The target was a C-type lectin domain-containing protein from Archelosauria.

Target sequence: CPMDWRLHGDKCYWVSREYKTWNESHSDCITRGSQLLVMQDREELEALQDLTQGRAQFWVGLSCPSPGKAWTWLDGSQLDPTPQLLVPRLAEGNSCGVVRGNRIHSQSCSSALQWICQRD

Starting nanobody (VHH), numbered sequentially along the chain: EVQLVESGGGVVQPGGSLRLSCAASGFTISSYTMYWYRQAAGIERELIAAISNIGLPAYVDSVKGRFTISRDNSENTMYLQMNSLRAEDTGLYYCARRNPHRFGQRLPRSSRYSWGQGTLVTVSS

In silico complex, binder last:
């Protein structure tokens, strides 16, 4: 992994100290040769808990651009609606996914939050 | 079946321009974030630019201001306009799409992206 990135499994993770909107956070991850976090399993969520302790919310690569549409990760997969994840509120559009503690929540995409980048 | 075909590579002088194309089939490019990577001899592929499903471009610092990523949804084709080319821009240029995952079934690294075969860009005097 690059300097200041955390290795877990076969991915590298970086947590911002700055606050940006979801779009700005996505663009910042790209400038680092990376992407917003796309969580593939629960182990990944649990492995990141110590990085997210003491912080309220962190952007991940999850969004719901239109009301009534499925929440979708940046790779096109839909959010798994299991009971172990918070069910995202039905958005009126323009809502994005955040990690808070060990669960996924929604926030307005225009909010300024910290974010997590991933790199394979 | 997902297929990506790059074209437009060639030999140019420093300061010159090239326009690369990435023709996609088997999926709709406007539904995904699309990427350009390049690979110089002896090093790993590096990300250079991305265009999101909503059309938002982003670039690494080494190409910002010189390269422009775009797409034509009616032709299902992504482009990379490369201006002010330098010797260090020499390499194979690949377009890529990140493959969808199923939660709980982690994709192996070799299957996380769909790649084209690449198009060679050589910048030499």
């Amino acid at each position: 992994c690059p300097m200041d990135w955390r290795l877990h499994g076969d991915k590298c993770y970086w947590v911002s100290r700055e606050y940006k909107t979801w779009n700005e956070s996505h663009s910042d991850c790209i400038t680092r040769g990376s992407q917003l976090l796309v969580m593939q399993d629960r182990e990944e969520l649990e492995a990141l808990q110590d990085l997210t302790q003491g912080r309220a919310q962190f952007w991940v690569g999850l969004s719901c651009p239109s009301p009534g549409k499925a929440w979708t990760w940046l790779d096109g997969s839909q959010l798994d609606p299991t009971p172990q994840l918070l069910v995202p509120r039905l958005a009126e559009g323009n809502s994005c996914g955040v990690v808070r503690g060990n669960r996924i929540h929604s926030q307005s995409c225009s909010s300024a939050l910290q974010w997590i980048c991933q790199r394979d | 079946e997902v297929q990506l075909v790059e074209s437009g590579g060639g030999v140019v002088q420093p300061g010159g321009s090239l326009r690369l194309s990435c023709a996609a089939s088997g999926f709709t490019i406007s539904s995904y974030t699309m990427y350009w990577y390049r690979q110089a001899a002896g090093i790993e592929r590096e990300l250079i630019a991305a265009i999101s499903n909503i059309g938002l471009p982003a670039y690494v610092d080494s190409v910002k201001g010189r390269f422009t990523i775009s797409r034509d949804n009616s032709e299902n084709t992504m482009y990379l306009q490369m201006n002010s080319l330098r010797a260090e821009d020499t390499g194979l240029y690949y377009c890529a799409r990140r493959n969808p995952h199923r939660f709980g079934q982690r994709l192996p690294r070799s299957s996380r992206y769909s790649w084209g075969q690449g198009t060679l860009v050589t910048v030499s005097s």

All structures and binding effects described here were computed, and none was measured.

## Step 1: G104L

G104L, in the binder's CDR3 loop, had a negative predicted effect and was not kept. The glycine had formed a main-chain hydrogen bond with the backbone of target Q40, whereas leucine only grazed that residue. Neighbouring binder F103 also lost its packing on target M39 and Q40, although binder I54 gained contact with target P65. A bulky side chain probably kept this part of the loop from lying close to the target.

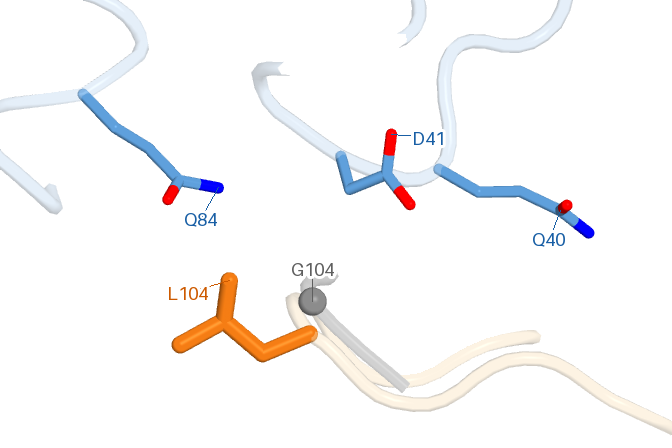
G104L near target Q40, D41 and Q84, with the old side chain in gray, the new one in orange and target residues in blue. Dashes in these pictures mark polar contacts in a single prediction; a bond that most other predictions lack is treated as absent in the text.

## Step 2: R112F

The CDR3 replacement R112F gave a poorer predicted binder, so arginine stayed. It had formed salt bridges with target D10 and D120, while phenylalanine merely rested against D120. New hydrogen bonds from binder T33 to target L74 and from binder R98 to target Q35 did not compensate, suggesting that this acidic patch favored a positive partner.

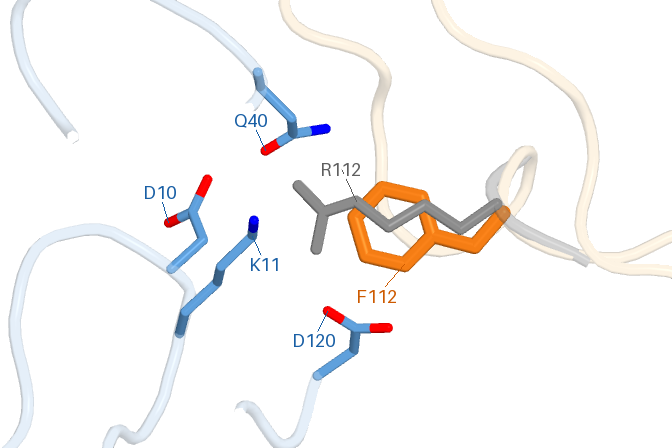
R112F with target D10, K11, Q40 and D120.

## Step 3: L107M

L107M left predicted binding essentially unchanged and was not adopted. Leucine and methionine each made only marginal contact with target Q40, so exchanging hydrophobic side chains at this CDR3 position altered little at the interface.

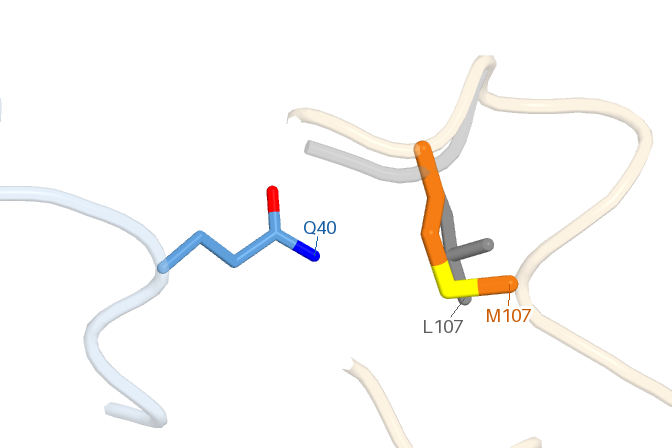
L107M beside target Q40.

## Step 4: R98H

The predicted effect of R98H, in CDR3, was neutral, and it was not carried forward. Arginine had packed against target D75 and formed a salt bridge with D120, but also lay near the like charge of target K11. Histidine gave up both charge interactions and contacted target V38 and D75, while binder Y113 gained a hydrogen bond to target D120. The gains and losses appeared to cancel.

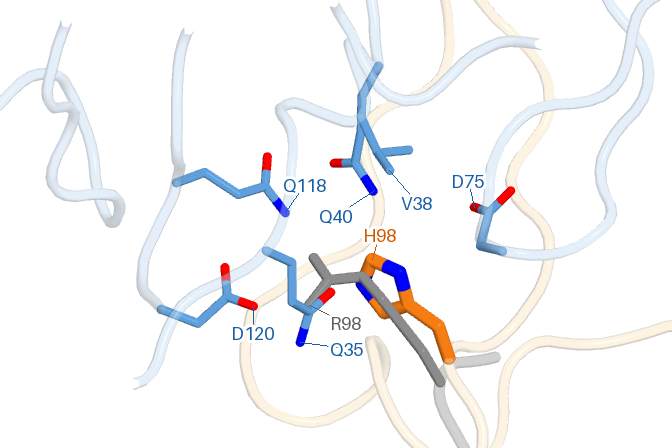
R98H among target Q35, V38, Q40, D75, Q118 and D120.

## Step 5: P100H/H101Y

P100H/H101Y underperformed the starting design in silico and was dropped. In CDR3, proline had rested on target D75, and the histidine replacing it hydrogen-bonded to the target backbone at D75, G76 and S77. Tyrosine at 101 bonded to the backbone of target V38 and M39, but lacked the original histidine's side-chain bonds to D75 and S77 and its packing on W73.

Binder L47 and A50 also lost contact with target I30, while binder I54, L56 and V60 gained contacts. This step alone could not assign the decline to either replacement.

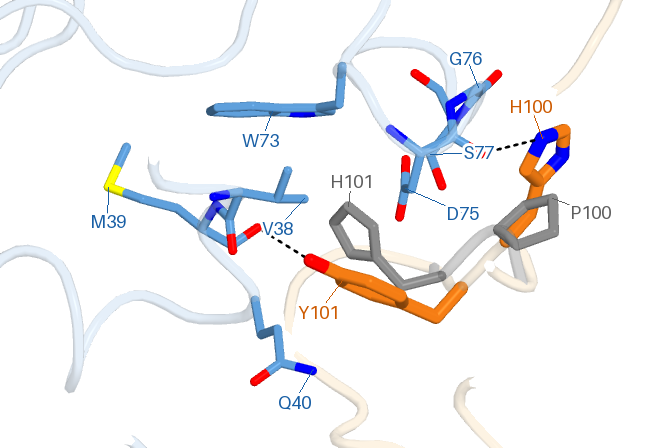
P100H/H101Y with target V38, M39, Q40, W73, D75, G76 and S77.

## Step 6: Y35D/Y113L

Y35D/Y113L performed about as well in silico as the best design so far, which was retained. Binder Y35 in CDR1 and Y113 in CDR3 had both hydrogen-bonded to target Q35, and neither new residue held a lasting contact. Binder R98 bonded to Q35 instead, leaving target D120 and K11, and binder A50 lost contact with target I30. New hydrogen bonds from binder N53 and L107 to target W73 and Q40, respectively, may have helped offset the losses.

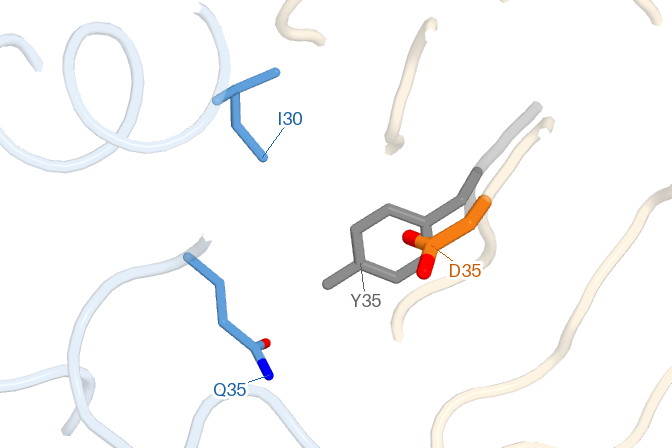
Y35D near target I30 and Q35.

## Step 7: H101Y

On its own, H101Y was predicted to destabilize the complex and was rejected. Histidine had linked separate target loops, hydrogen-bonding to the M39 backbone, D75 and S77 while packing against Q40 and W73. Tyrosine engaged only target Q40 and, through its own backbone, S77. Binder Y113 also lost its bond to target Q35. Together with step 5, this suggested that the larger phenol could not reproduce the bonding geometry of the compact imidazole ring.

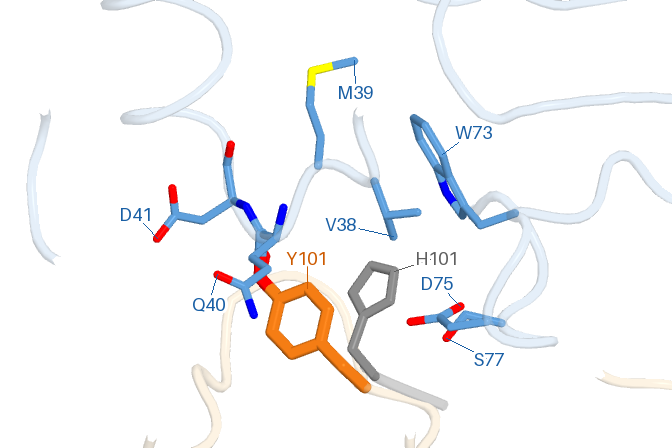
H101Y among target V38, M39, Q40, D41, W73, D75 and S77.

## Step 8: Y59F

Y59F, in CDR2, made no appreciable difference to predicted binding and was set aside. Either ring only brushed target I30 and T31, so the tyrosine hydroxyl seemed to contribute little.

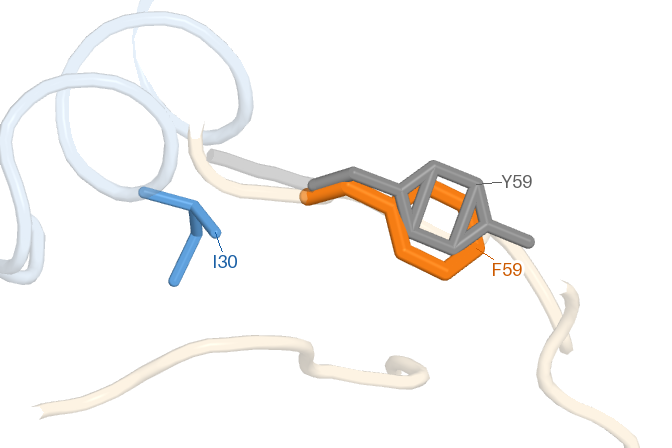
Y59F beside target I30.

## Step 9: R109G/R112E

R109G/R112E had a strongly negative predicted effect and was discarded. In CDR3, R109 had hydrogen-bonded to the backbone of target D10, and R112 had paired with the carboxylates of target D10 and D120. The variant could not be placed reliably on the target, so its contacts were unknown. Repulsion between the new glutamate and the acidic patch was plausible, but the loss of R109 or the flexibility of glycine could also have contributed.

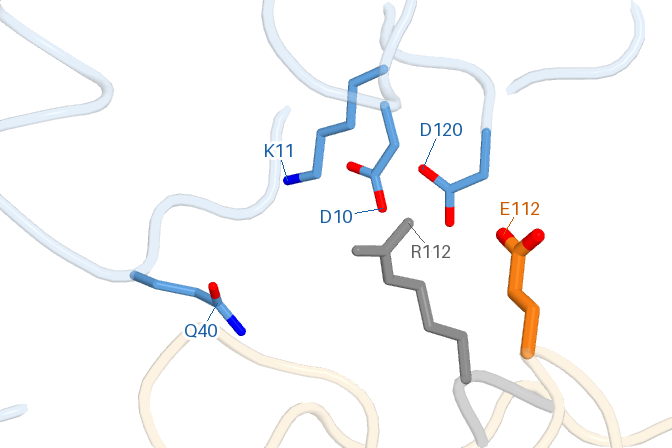
R112E with target D10, K11, Q40 and D120.

## Step 10: N53F/F103W

N53F/F103W was predicted to stabilize the complex and became the best design so far. In CDR2, N53 had lacked a persistent partner, whereas phenylalanine packed against target T72 and L74. In CDR3, tryptophan preserved the contacts of F103 along target M39 to R42 and also reached L85. Binder I54 and L56 gained contacts with target P65 and H26, respectively. Both larger rings probably buried more nonpolar surface, although their separate contributions were not resolved.

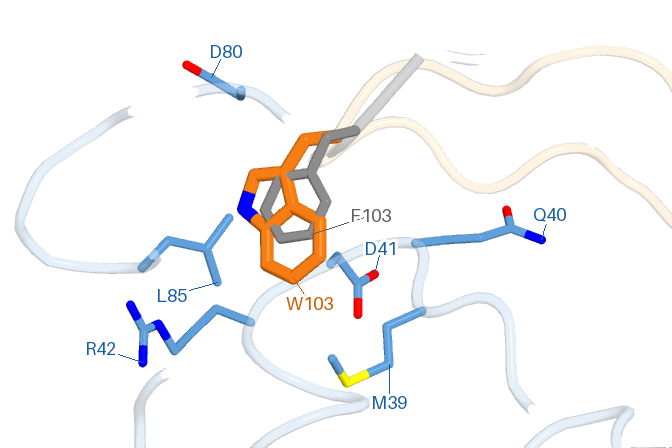
F103W with target M39, Q40, D41, R42, D80 and L85.

## Step 11: P57I

Adding P57I produced a better predicted binder, and the replacement was carried forward. Proline had scarcely reached target S27, and isoleucine made no sustained contact, so the benefit appeared indirect. Nearby in CDR2, binder I54 moved from target P65 to W22, which binder L56 now contacted too. Binder R98 left target K11 and bonded to Q35, while binder Y32 lost contact with target G76. Removing proline's backbone constraint may have let CDR2 settle against the target helix bearing W22.

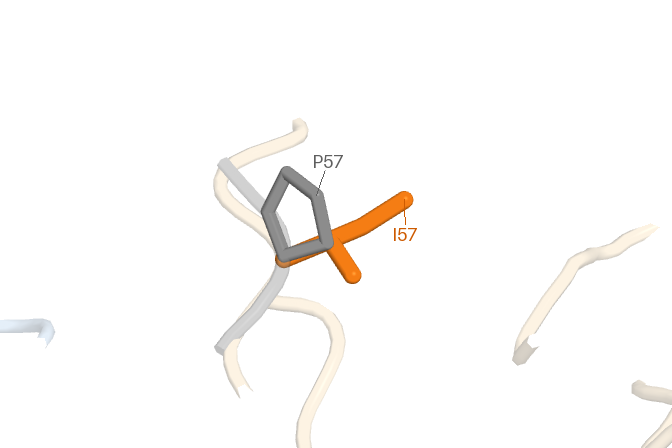
P57I, with no target residue near enough to be drawn.

## Step 12: F53P/Y59F

The predicted effect of F53P/Y59F was negative, and neither replacement was kept. Proline lost the packing of F53 on target T72 and L74, while position 59 remained peripheral. Binder I54 and L56 came away from target W22, and binder T33 lost a hydrogen bond to the target L74 backbone. Because Y59F had been neutral in the starting design, F53P was the likelier cause, perhaps through both lost surface and an altered CDR2 shape.

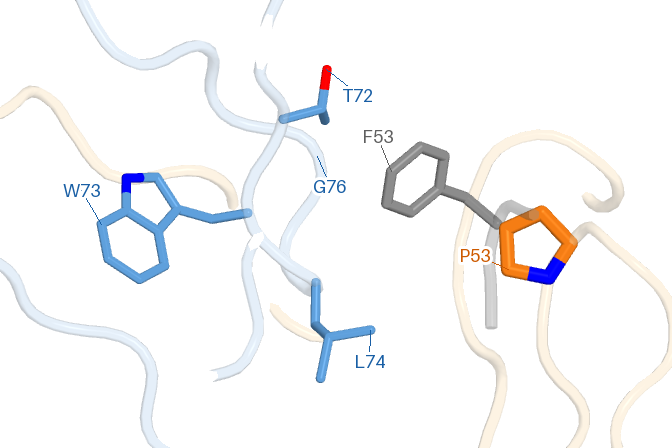
F53P near target T72, W73, L74 and G76.

## Step 13: Q105R

With Q105R, predicted binding stayed about level, and glutamine was retained. Both side chains at this CDR3 position lay at the fringe of target Q40. Binder R106 gained a salt bridge with target E43, but neither this nor the added positive charge brought a clear advantage.

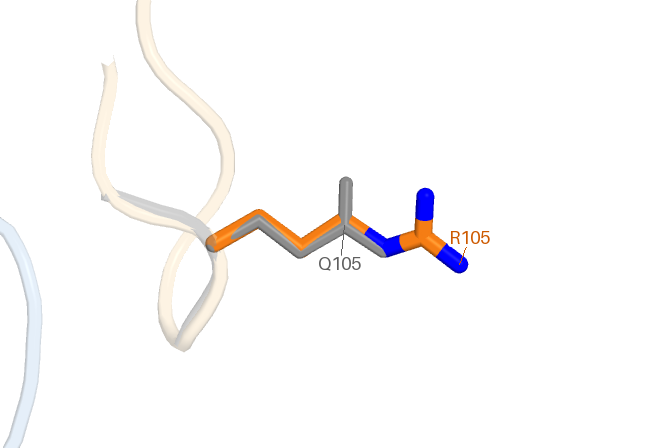
Q105R, with no target residue within drawing distance.

## Step 14: A58Y

A58Y was predicted to destabilize the complex severely and was rejected. This CDR2 alanine had fitted against S27 and I30 on a target helix. With tyrosine, no dependable binding arrangement emerged. The likely explanation was steric, since a space suited to a methyl group would not readily admit an aromatic ring.

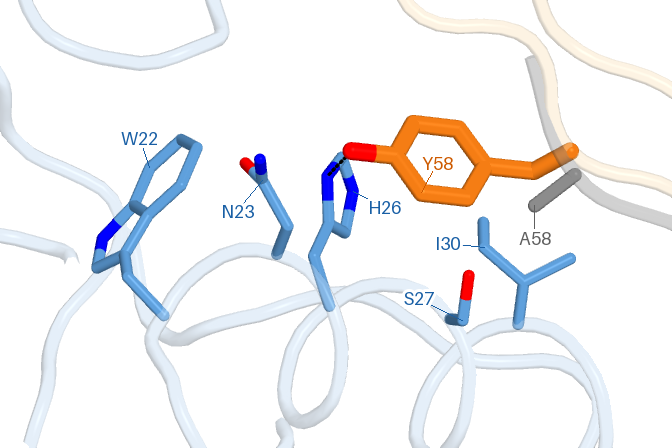
A58Y with target W22, N23, H26, S27 and I30.

## Step 15: R98Y

R98Y outperformed the best design so far in silico and was adopted. Arginine had hydrogen-bonded to target Q35 and formed a salt bridge with D120. Tyrosine gave these up but kept the packing on target D75, added V38 and L74, and hydrogen-bonded to Q118. Binder R106 gained a salt bridge with target E43, and binder R109 switched its hydrogen bond from the backbone of target D10 to that of D120.

This partly nonpolar site seemed to suit a long aromatic side chain with a polar tip. The smaller histidine, neutral in the starting design, had reached target V38 but neither L74 nor Q118.

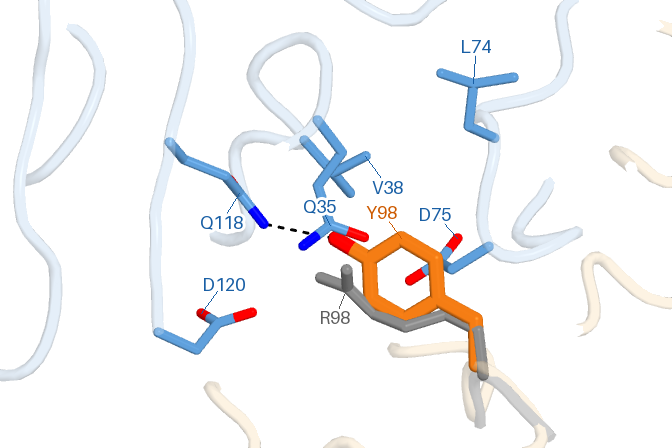
R98Y among target Q35, V38, L74, D75, Q118 and D120.

## Step 16: H101S/G104H

H101S/G104H yielded a far poorer predicted binder and was discarded. Binder H101 had connected target M39 and Q40 with W73, D75 and S77, and binder G104 had bonded to the target Q40 backbone. The variant's position on the target was too uncertain to assign contacts. Serine was probably too short to span those loops, and histidine may have crowded the glycine site, but their effects could not be separated.

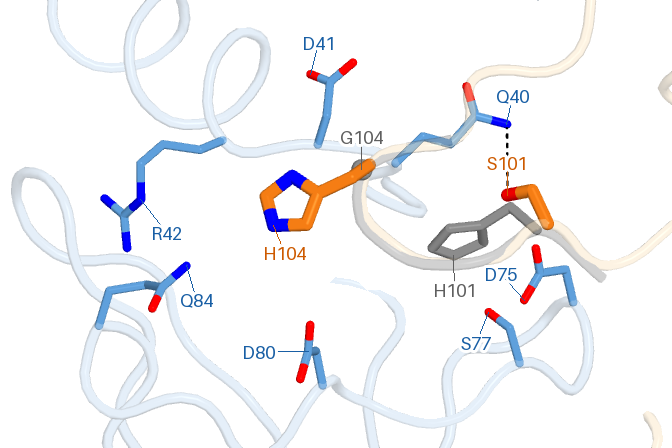
H101S/G104H with target Q40, D41, R42, D75, S77, D80 and Q84.

## Step 17: Y59K

Y59K underperformed by a wide margin in silico, so tyrosine stayed. Lysine, like tyrosine, made only glancing contact with target I30 and T31. The losses appeared in CDR3, where binder P100 and H101 no longer packed on target D75 and S77, respectively, and binder R109 lost its bond to the target D120 backbone. These contacts did not readily explain so large a decline. Since phenylalanine had been tolerated, an aromatic ring here may have supported the nanobody's own structure.

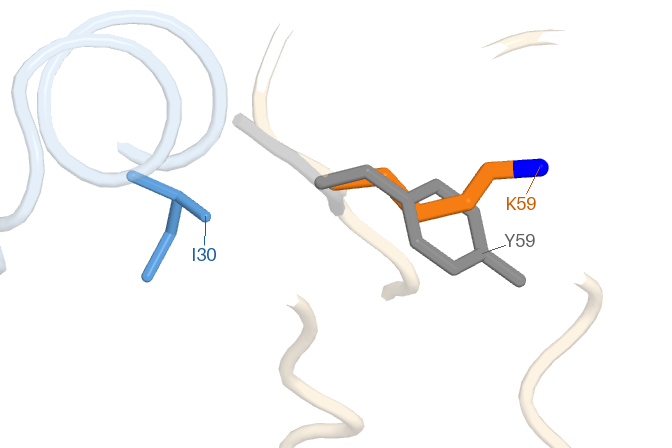
Y59K beside target I30.

## Step 18: G104T

The predicted effect of G104T was strongly negative, and glycine was retained. Threonine lost the main-chain hydrogen bond to target Q40 and found no stable contact in its place. Binder Y98 and P100 also lost their packing on target L74 and D75, respectively. As with leucine in step 1, the result suggested that the loop depended on glycine's small size or backbone freedom.

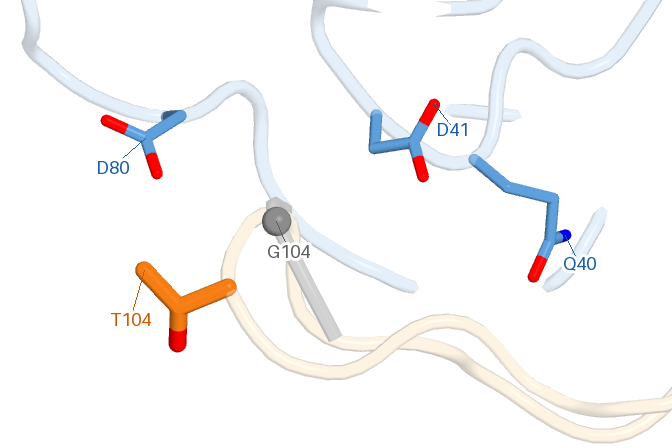
G104T near target Q40, D41 and D80.

## The final design and what the predictions favored

The best design overall came from step 15 and carried N53F/P57I/R98Y/F103W. It was a far better predicted binder than the starting nanobody, and its interface was modelled with confidence.

Final sequence: EVQLVESGGGVVQPGGSLRLSCAASGFTISSYTMYWYRQAAGIERELIAAISFIGLIAYVDSVKGRFTISRDNSENTMYLQMNSLRAEDTGLYYCARYNPHRWGQRLPRSSRYSWGQGTLVTVSS

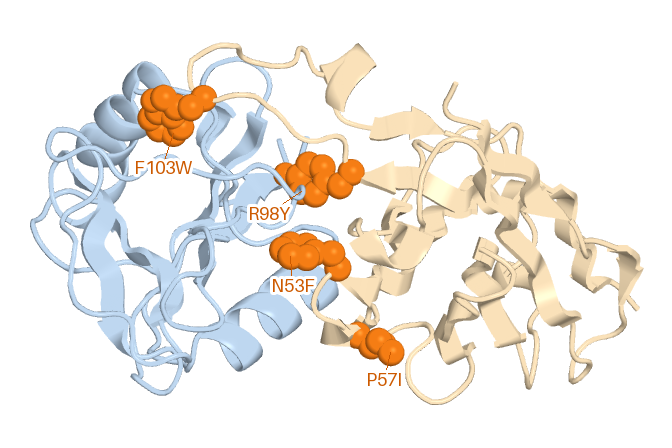
The whole final complex, with the target in pale blue, the binder in pale orange and side chains that differ from the start as orange spheres.

In the binder's CDR3, the predictions favored tyrosine at 98 against target V38, L74 and Q118, histidine at 101 between the target's M39 and D75 loops, and glycine at 104 for backbone pairing with target Q40. Arginines at binder positions 106, 109 and 112 faced the acidic target residues D41, E43, D10 and D120, although only R112 was tested alone.

Large aromatic residues at binder positions 53 and 103 were favored as a pair, the first covering target T72 and L74, the second target M39 to R42, L79 and L85. In CDR2, the predictions preferred isoleucine to proline at 57, a small residue at 58 and an aromatic ring at 59, with nonpolar binder I54 and L56 resting on target W22. Binder positions 35, 105, 107 and 113 tolerated the replacements tried without predicted benefit.

The predictions argued against replacing binder H101 or G104, removing the positive charge at 112, or introducing proline at 53, bulk at 58 or lysine at 59.